The target was a BAG domain-containing protein from flowering plants (Mesangiospermae), possibly a single domain of it: MRKNSRIQSAHRAISSVTMEVDKLAEQVSAIEKSISSGIKVPEVQITTLIEMLMRQALKLDSISAEGDATSLKNLQGKRVQKCVETLDVLKISNAKVKPVIVTTKWETFDPPRALAQWEIFD

The starting binder was a 124-residue nanobody, numbered sequentially rather than by an antibody scheme: DVQLVESGGGLVQPGGSLRLSCAYSGSILRFNGVDWYRQAPGKERELVAGIEHNADTGADSTNYADSVKGRFTISRDSAKNTVYLQMNSLKPEDTAVYYCNAGSRSSYVRLEYWGQGTQVTVSS

The site was a helical surface spanning target residues V44 to S62 and K73 to V84, and the starting nanobody had no reliably modelled binding mode. All structures and effects were computed, not measured experimentally. Substitutions always refer to the binder.

## Mutant 1: S104V + Y113R

After S104V + Y113R, both in CDR3, the binder showed a predicted gain in affinity over the starting design. A defined pose emerged, with V104 against target M54 and L58, nonpolar partners suited to valine, while R113 only grazed target T47. Neither substitution was tested alone, and the pair became the current lead.

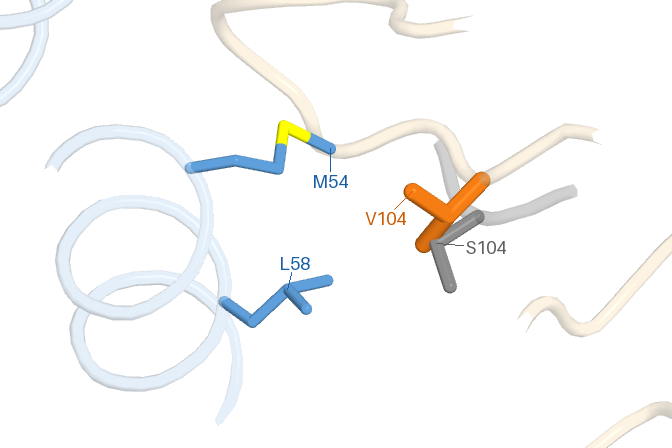
S104V beside target M54 and L58, with the old side chain in gray, the new one in orange and target residues in blue. Only one of the repeated predictions is pictured each time, with dashes for its possible hydrogen bonds; the text counts only contacts that most of the models share.

## Mutant 2: S106H

Following S106H in CDR3, the binder was predicted to bind far less tightly than the current lead. Serine had rested against target A57, whereas histidine left no dependable pose, suggesting little room for a ring there.

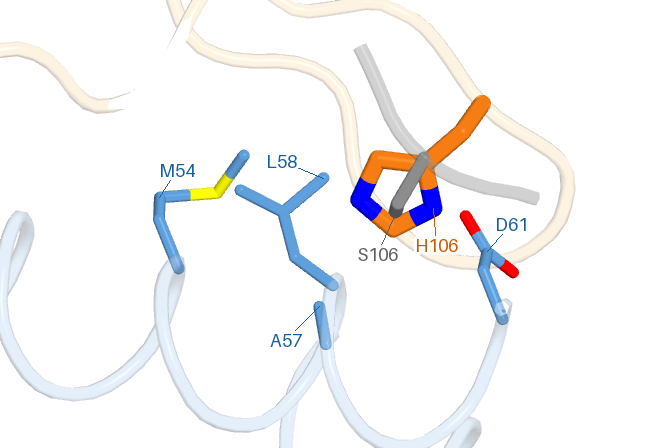
S106H with target M54, A57, L58 and D61.

## Mutant 3: S107I + Y108D

Given S107I + Y108D in CDR3, the binder was expected to bind much worse, and its pose became uncertain. S107 had hydrogen-bonded to target D61, while Y108 had packed against target L60 and G77 and bonded to N74. Isoleucine lacks a polar side chain and aspartate offers little nonpolar surface, so either could have been responsible.

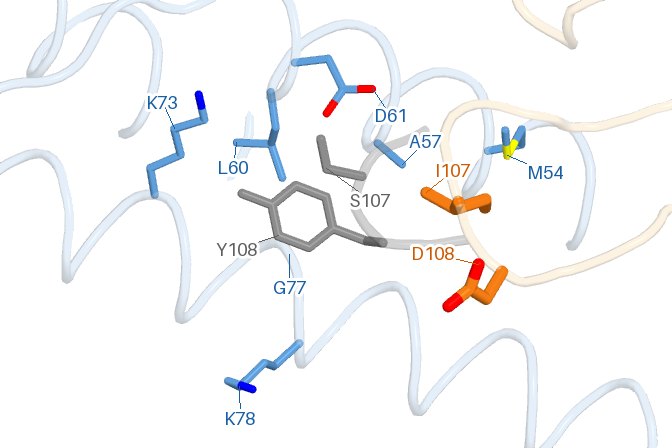
S107I + Y108D laid onto the earlier pose, with target M54, A57, L60, D61, K73, G77 and K78.

## Mutant 4: S106Y + Y108S

According to the model, S106Y + Y108S greatly diminished binding, leaving no credible pose. The pair put a ring where serine had met target A57 and removed the one lying on target L60 and G77. Crowding and lost packing were both plausible causes.

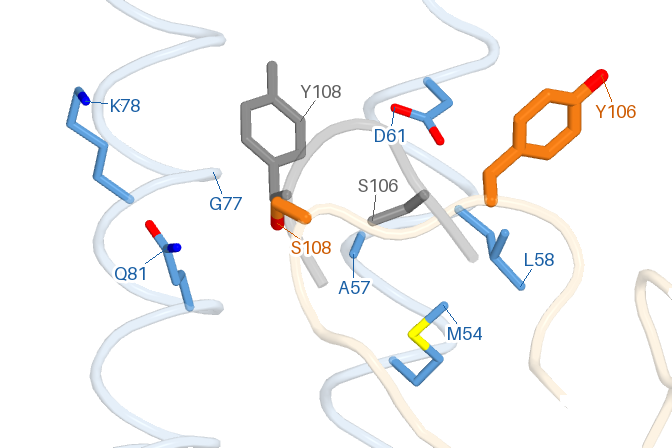
S106Y + Y108S laid onto the earlier pose, with target M54, A57, L58, D61, G77, K78 and Q81.

## Mutant 5: S107Q

The modelled complex suggested that S107Q did not appreciably change binding. Glutamine, also a hydrogen-bond donor, kept serine's backbone and side-chain bonds to target D61. Binder S106 gained a bond to D61 and Y108 packed against target N74, while I28 left target M52. The current lead was retained.

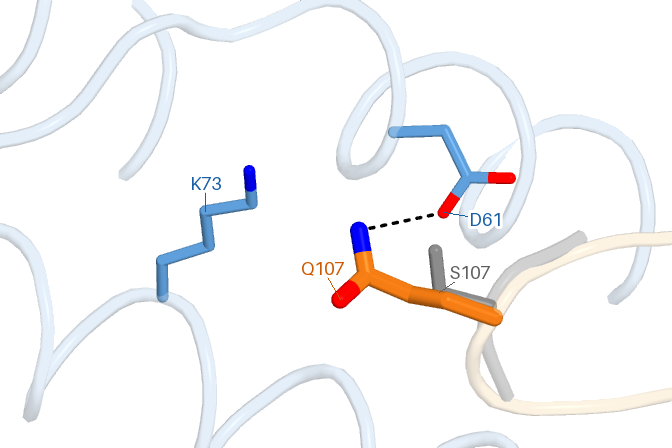
S107Q with target D61 and K73.

## Mutant 6: G26F + V104M

For G26F + V104M, predicted binding was diminished. G26 in CDR1 had only brushed target E51, whereas V104 had packed against target M54 and L58. Both replacements were larger and may have fitted poorly, but the mutant gave no settled pose to inspect.

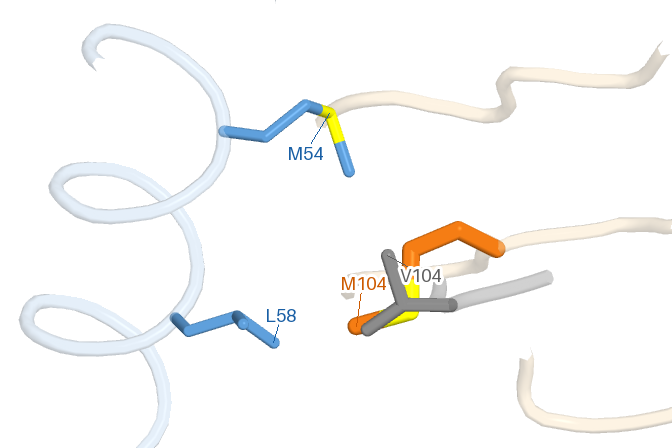
V104M with target M54 and L58.

## Mutant 7: L29N + S106A

After L29N + S106A, the binder showed a large predicted loss in affinity and no reliable pose. L29 in CDR1 had lain against target E51, M54 and R55, packing that polar asparagine would probably reproduce poorly. Alanine also removed the S106 hydroxyl near target A57, so the cause remained ambiguous.

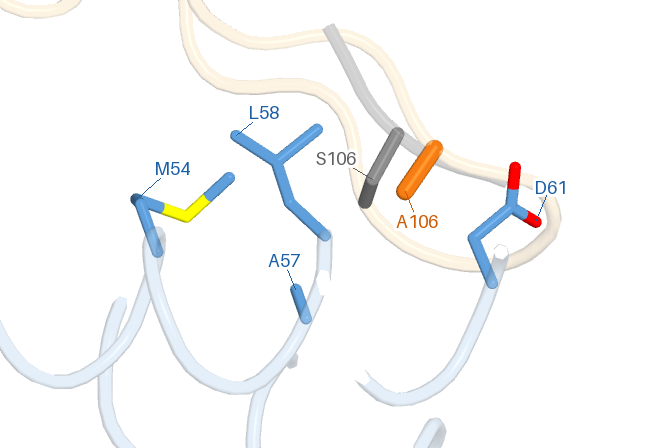
S106A with target M54, A57, L58 and D61.

## Mutant 8: Y108V

Following Y108V, the binder was predicted to bind about as tightly as the current lead. Valine packed against target N74 and G77, giving up tyrosine's L60 contact and N74 hydrogen bond. The pose shifted: binder I28 exchanged target M52 for R55, V104 exchanged M54 for A57, L29 left R55, and N32 bonded to D61. These adjustments may have compensated for the missing ring. Valine was not adopted.

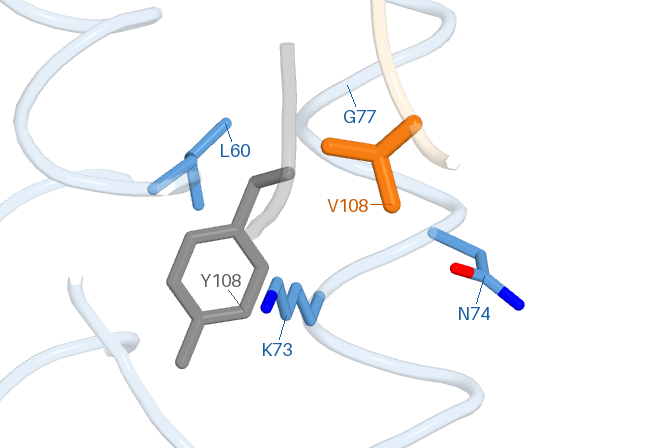
Y108V with target L60, K73, N74 and G77, the old binder laid onto the new pose.

## Mutant 9: L29V + S106R

With L29V + S106R, the binder was expected to bind far worse, and no convincing pose remained. Valine shortened the side chain covering target E51, M54 and R55, while arginine added bulk and charge beside target A57. Their effects could not be separated.

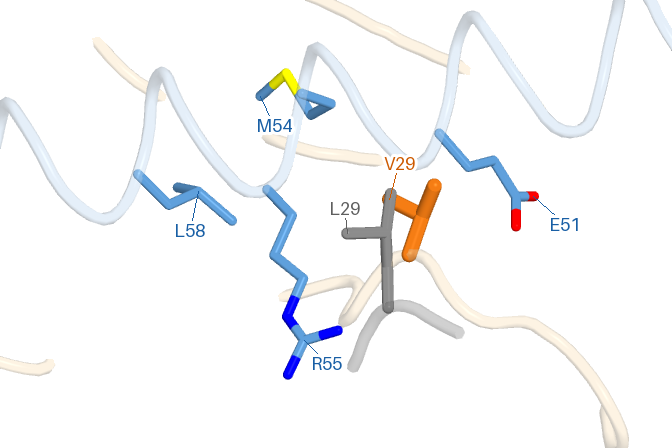
L29V laid onto the earlier pose, with target E51, M54, R55 and L58.

## Mutant 10: I28L

By the model's account, I28L in CDR1 had little effect on binding. Isoleucine had packed against target E51 and M52 and bonded to E51 through its backbone, whereas leucine only skimmed E51 and R55. The sparser contacts did not explain the parity, and isoleucine was kept.

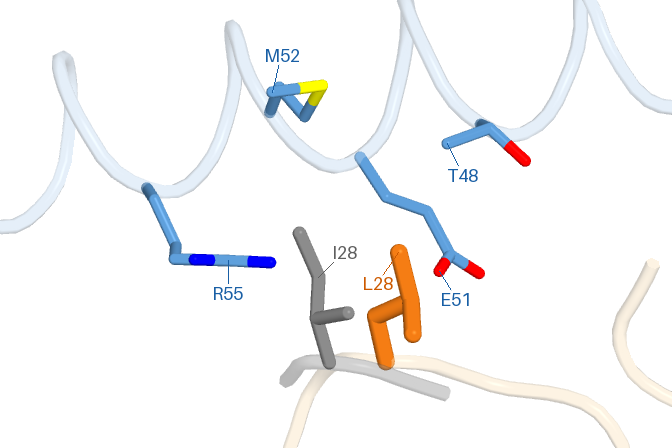
I28L with target T48, E51, M52 and R55.

## Mutant 11: R105K

The modelled complex indicated that R105K in CDR3 loosened binding. Arginine had lightly touched target M54, L58 and D61, and lysine did so only with L58 and D61. Binder S106 gained a bond to D61 but lost its packing against A57, and I28 lost its packing against E51 and M52. Since charge was conserved, arginine may have helped position the loops.

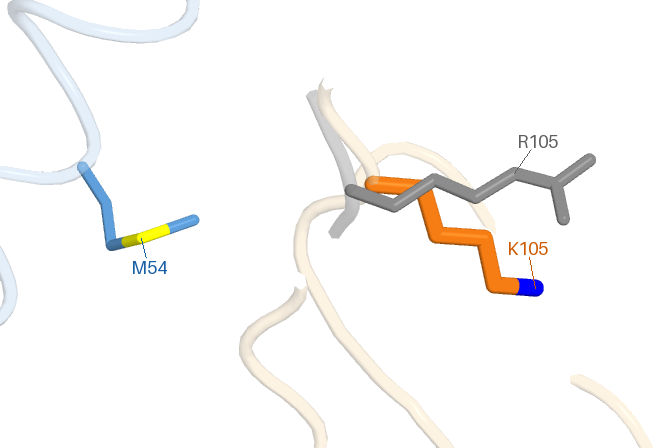
R105K with target M54.

## Mutant 12: V109A

For V109A in CDR3, predicted binding was enhanced. Valine had contacted target M54, V80, Q81 and V84, and alanine retained only M54. However, binder S106 gained hydrogen bonds to target D61 and the A57 backbone, and Y108 reached target K73. The smaller side chain probably let the loop settle more favorably. This mutant became the current lead.

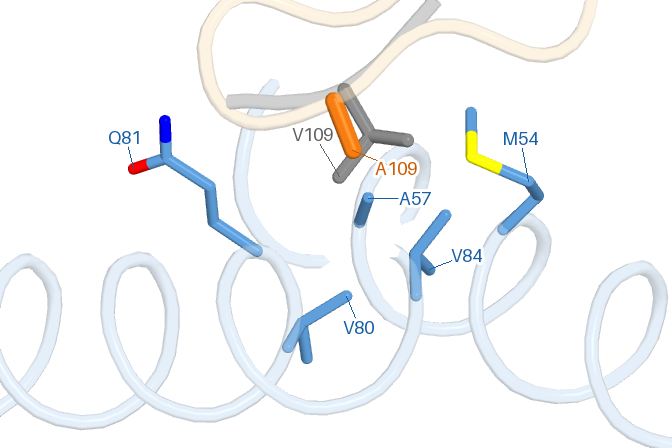
V109A with target M54, A57, V80, Q81 and V84.

## Mutant 13: L29D + S106W

After L29D + S106W, predicted affinity fell far below that of the current lead, and the pose was no longer defined. Aspartate replaced leucine's packing surface with a negative charge near target E51. Tryptophan replaced the small hydroxyl side chain that had bonded to target A57 and D61. Either could have disrupted the interface.

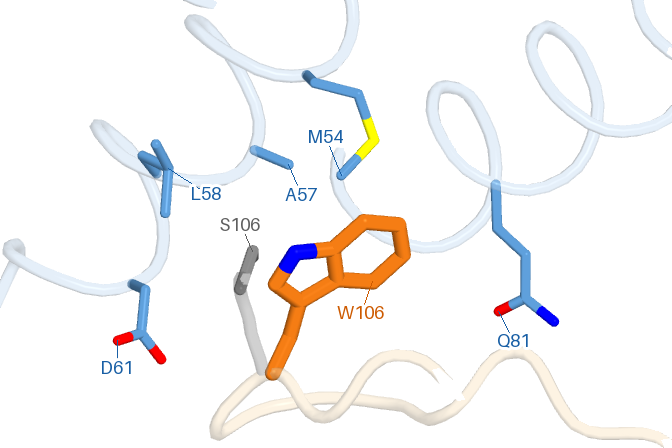
S106W with target M54, A57, L58, D61 and Q81.

## Mutant 14: I28L + S106D

Following I28L + S106D, the binder was predicted to bind much less tightly, with no trustworthy pose. I28L alone had been tolerated in the previous lead despite weakening contact with target E51 and M52, which cast suspicion on S106D. Aspartate would likely repel target D61, to which serine had bonded.

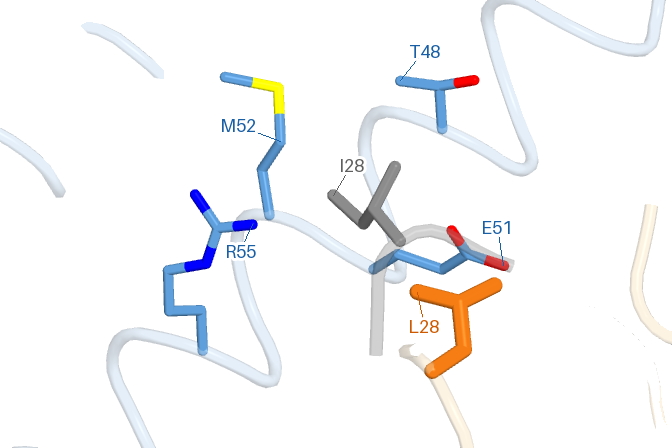
I28L laid onto the earlier pose, with target T48, E51, M52 and R55.

## Mutant 15: G26R + I28Y

Given G26R + I28Y, the binder was expected to bind worse. R26 found no stable partner, where glycine had grazed target E51. Y28 packed against target T48 and E51 instead of E51 and M52, and its backbone hydrogen bond moved from E51 to R55. CDR1 may have sat less well, though neither substitution was isolated.

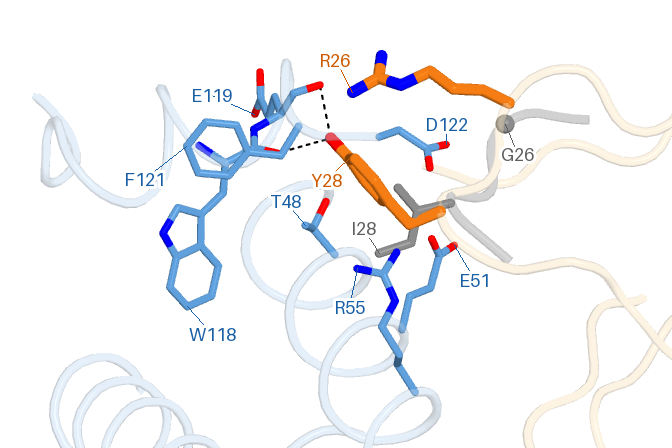
G26R + I28Y with target T48, E51, R55, W118, E119, F121 and D122.

## Mutant 16: S107Q

In the model, S107Q, now combined with A109, left binding essentially unchanged. Glutamine again preserved the hydrogen bonds to target D61, although binder I28 lost contact with target M52, and L29 with M54. Serine was retained.

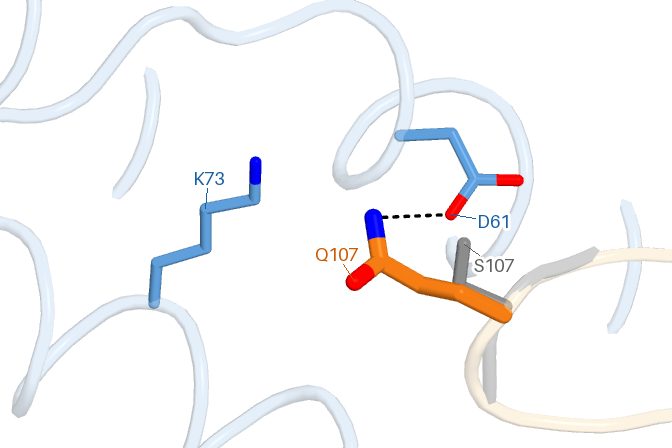
S107Q with target D61 and K73.

## Mutant 17: R113Y

The modelled complex suggested that R113Y, restoring the original residue, greatly tightened binding. Arginine had sat near the like-charged target K91, whereas tyrosine hydrogen-bonded to target E51. Binder L111 gained packing against E51 and I28 against R55, although S106 lost its bond to the A57 backbone. Relief of repulsion and the new contacts probably both contributed. The reversion was kept, and it implied that V104 had driven the gain in mutant 1.

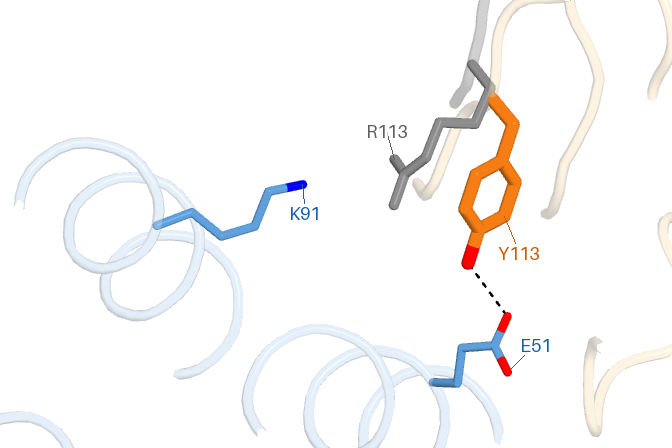
R113Y with target E51 and K91.

## The final design and the target's preferences

Mutant 17 was the best design overall. It differed from the start only by S104V + V109A, yet had a well-defined modelled interface and far better predicted binding.

Its sequence was: DVQLVESGGGLVQPGGSLRLSCAYSGSILRFNGVDWYRQAPGKERELVAGIEHNADTGADSTNYADSVKGRFTISRDSAKNTVYLQMNSLKPEDTAVYYCNAGVRSSYARLEYWGQGTQVTVSS

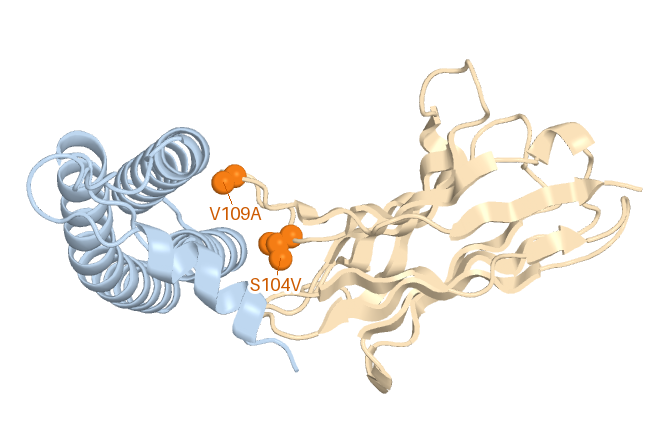
The final complex, with the target in pale blue, the binder in pale orange and side chains differing from the start as orange spheres.

The predictions favored nonpolar binder side chains around target M54: V104, which also met L58, along with L29, L111 and a small alanine at 109. On either side lay acidic target residues. E51 accepted hydrogen bonds from binder S27, Y113 and the I28 backbone, while D61 accepted them from S106 and from serine or glutamine at 107. Tyrosine or valine served at 108, over target G77, and isoleucine or leucine at 28.

The predictions argued against arginine at binder position 113, near target K91, and against lysine in place of R105. They also favored keeping S106 and L29, since every mutant altering either lost its pose, although only S106H was tested alone.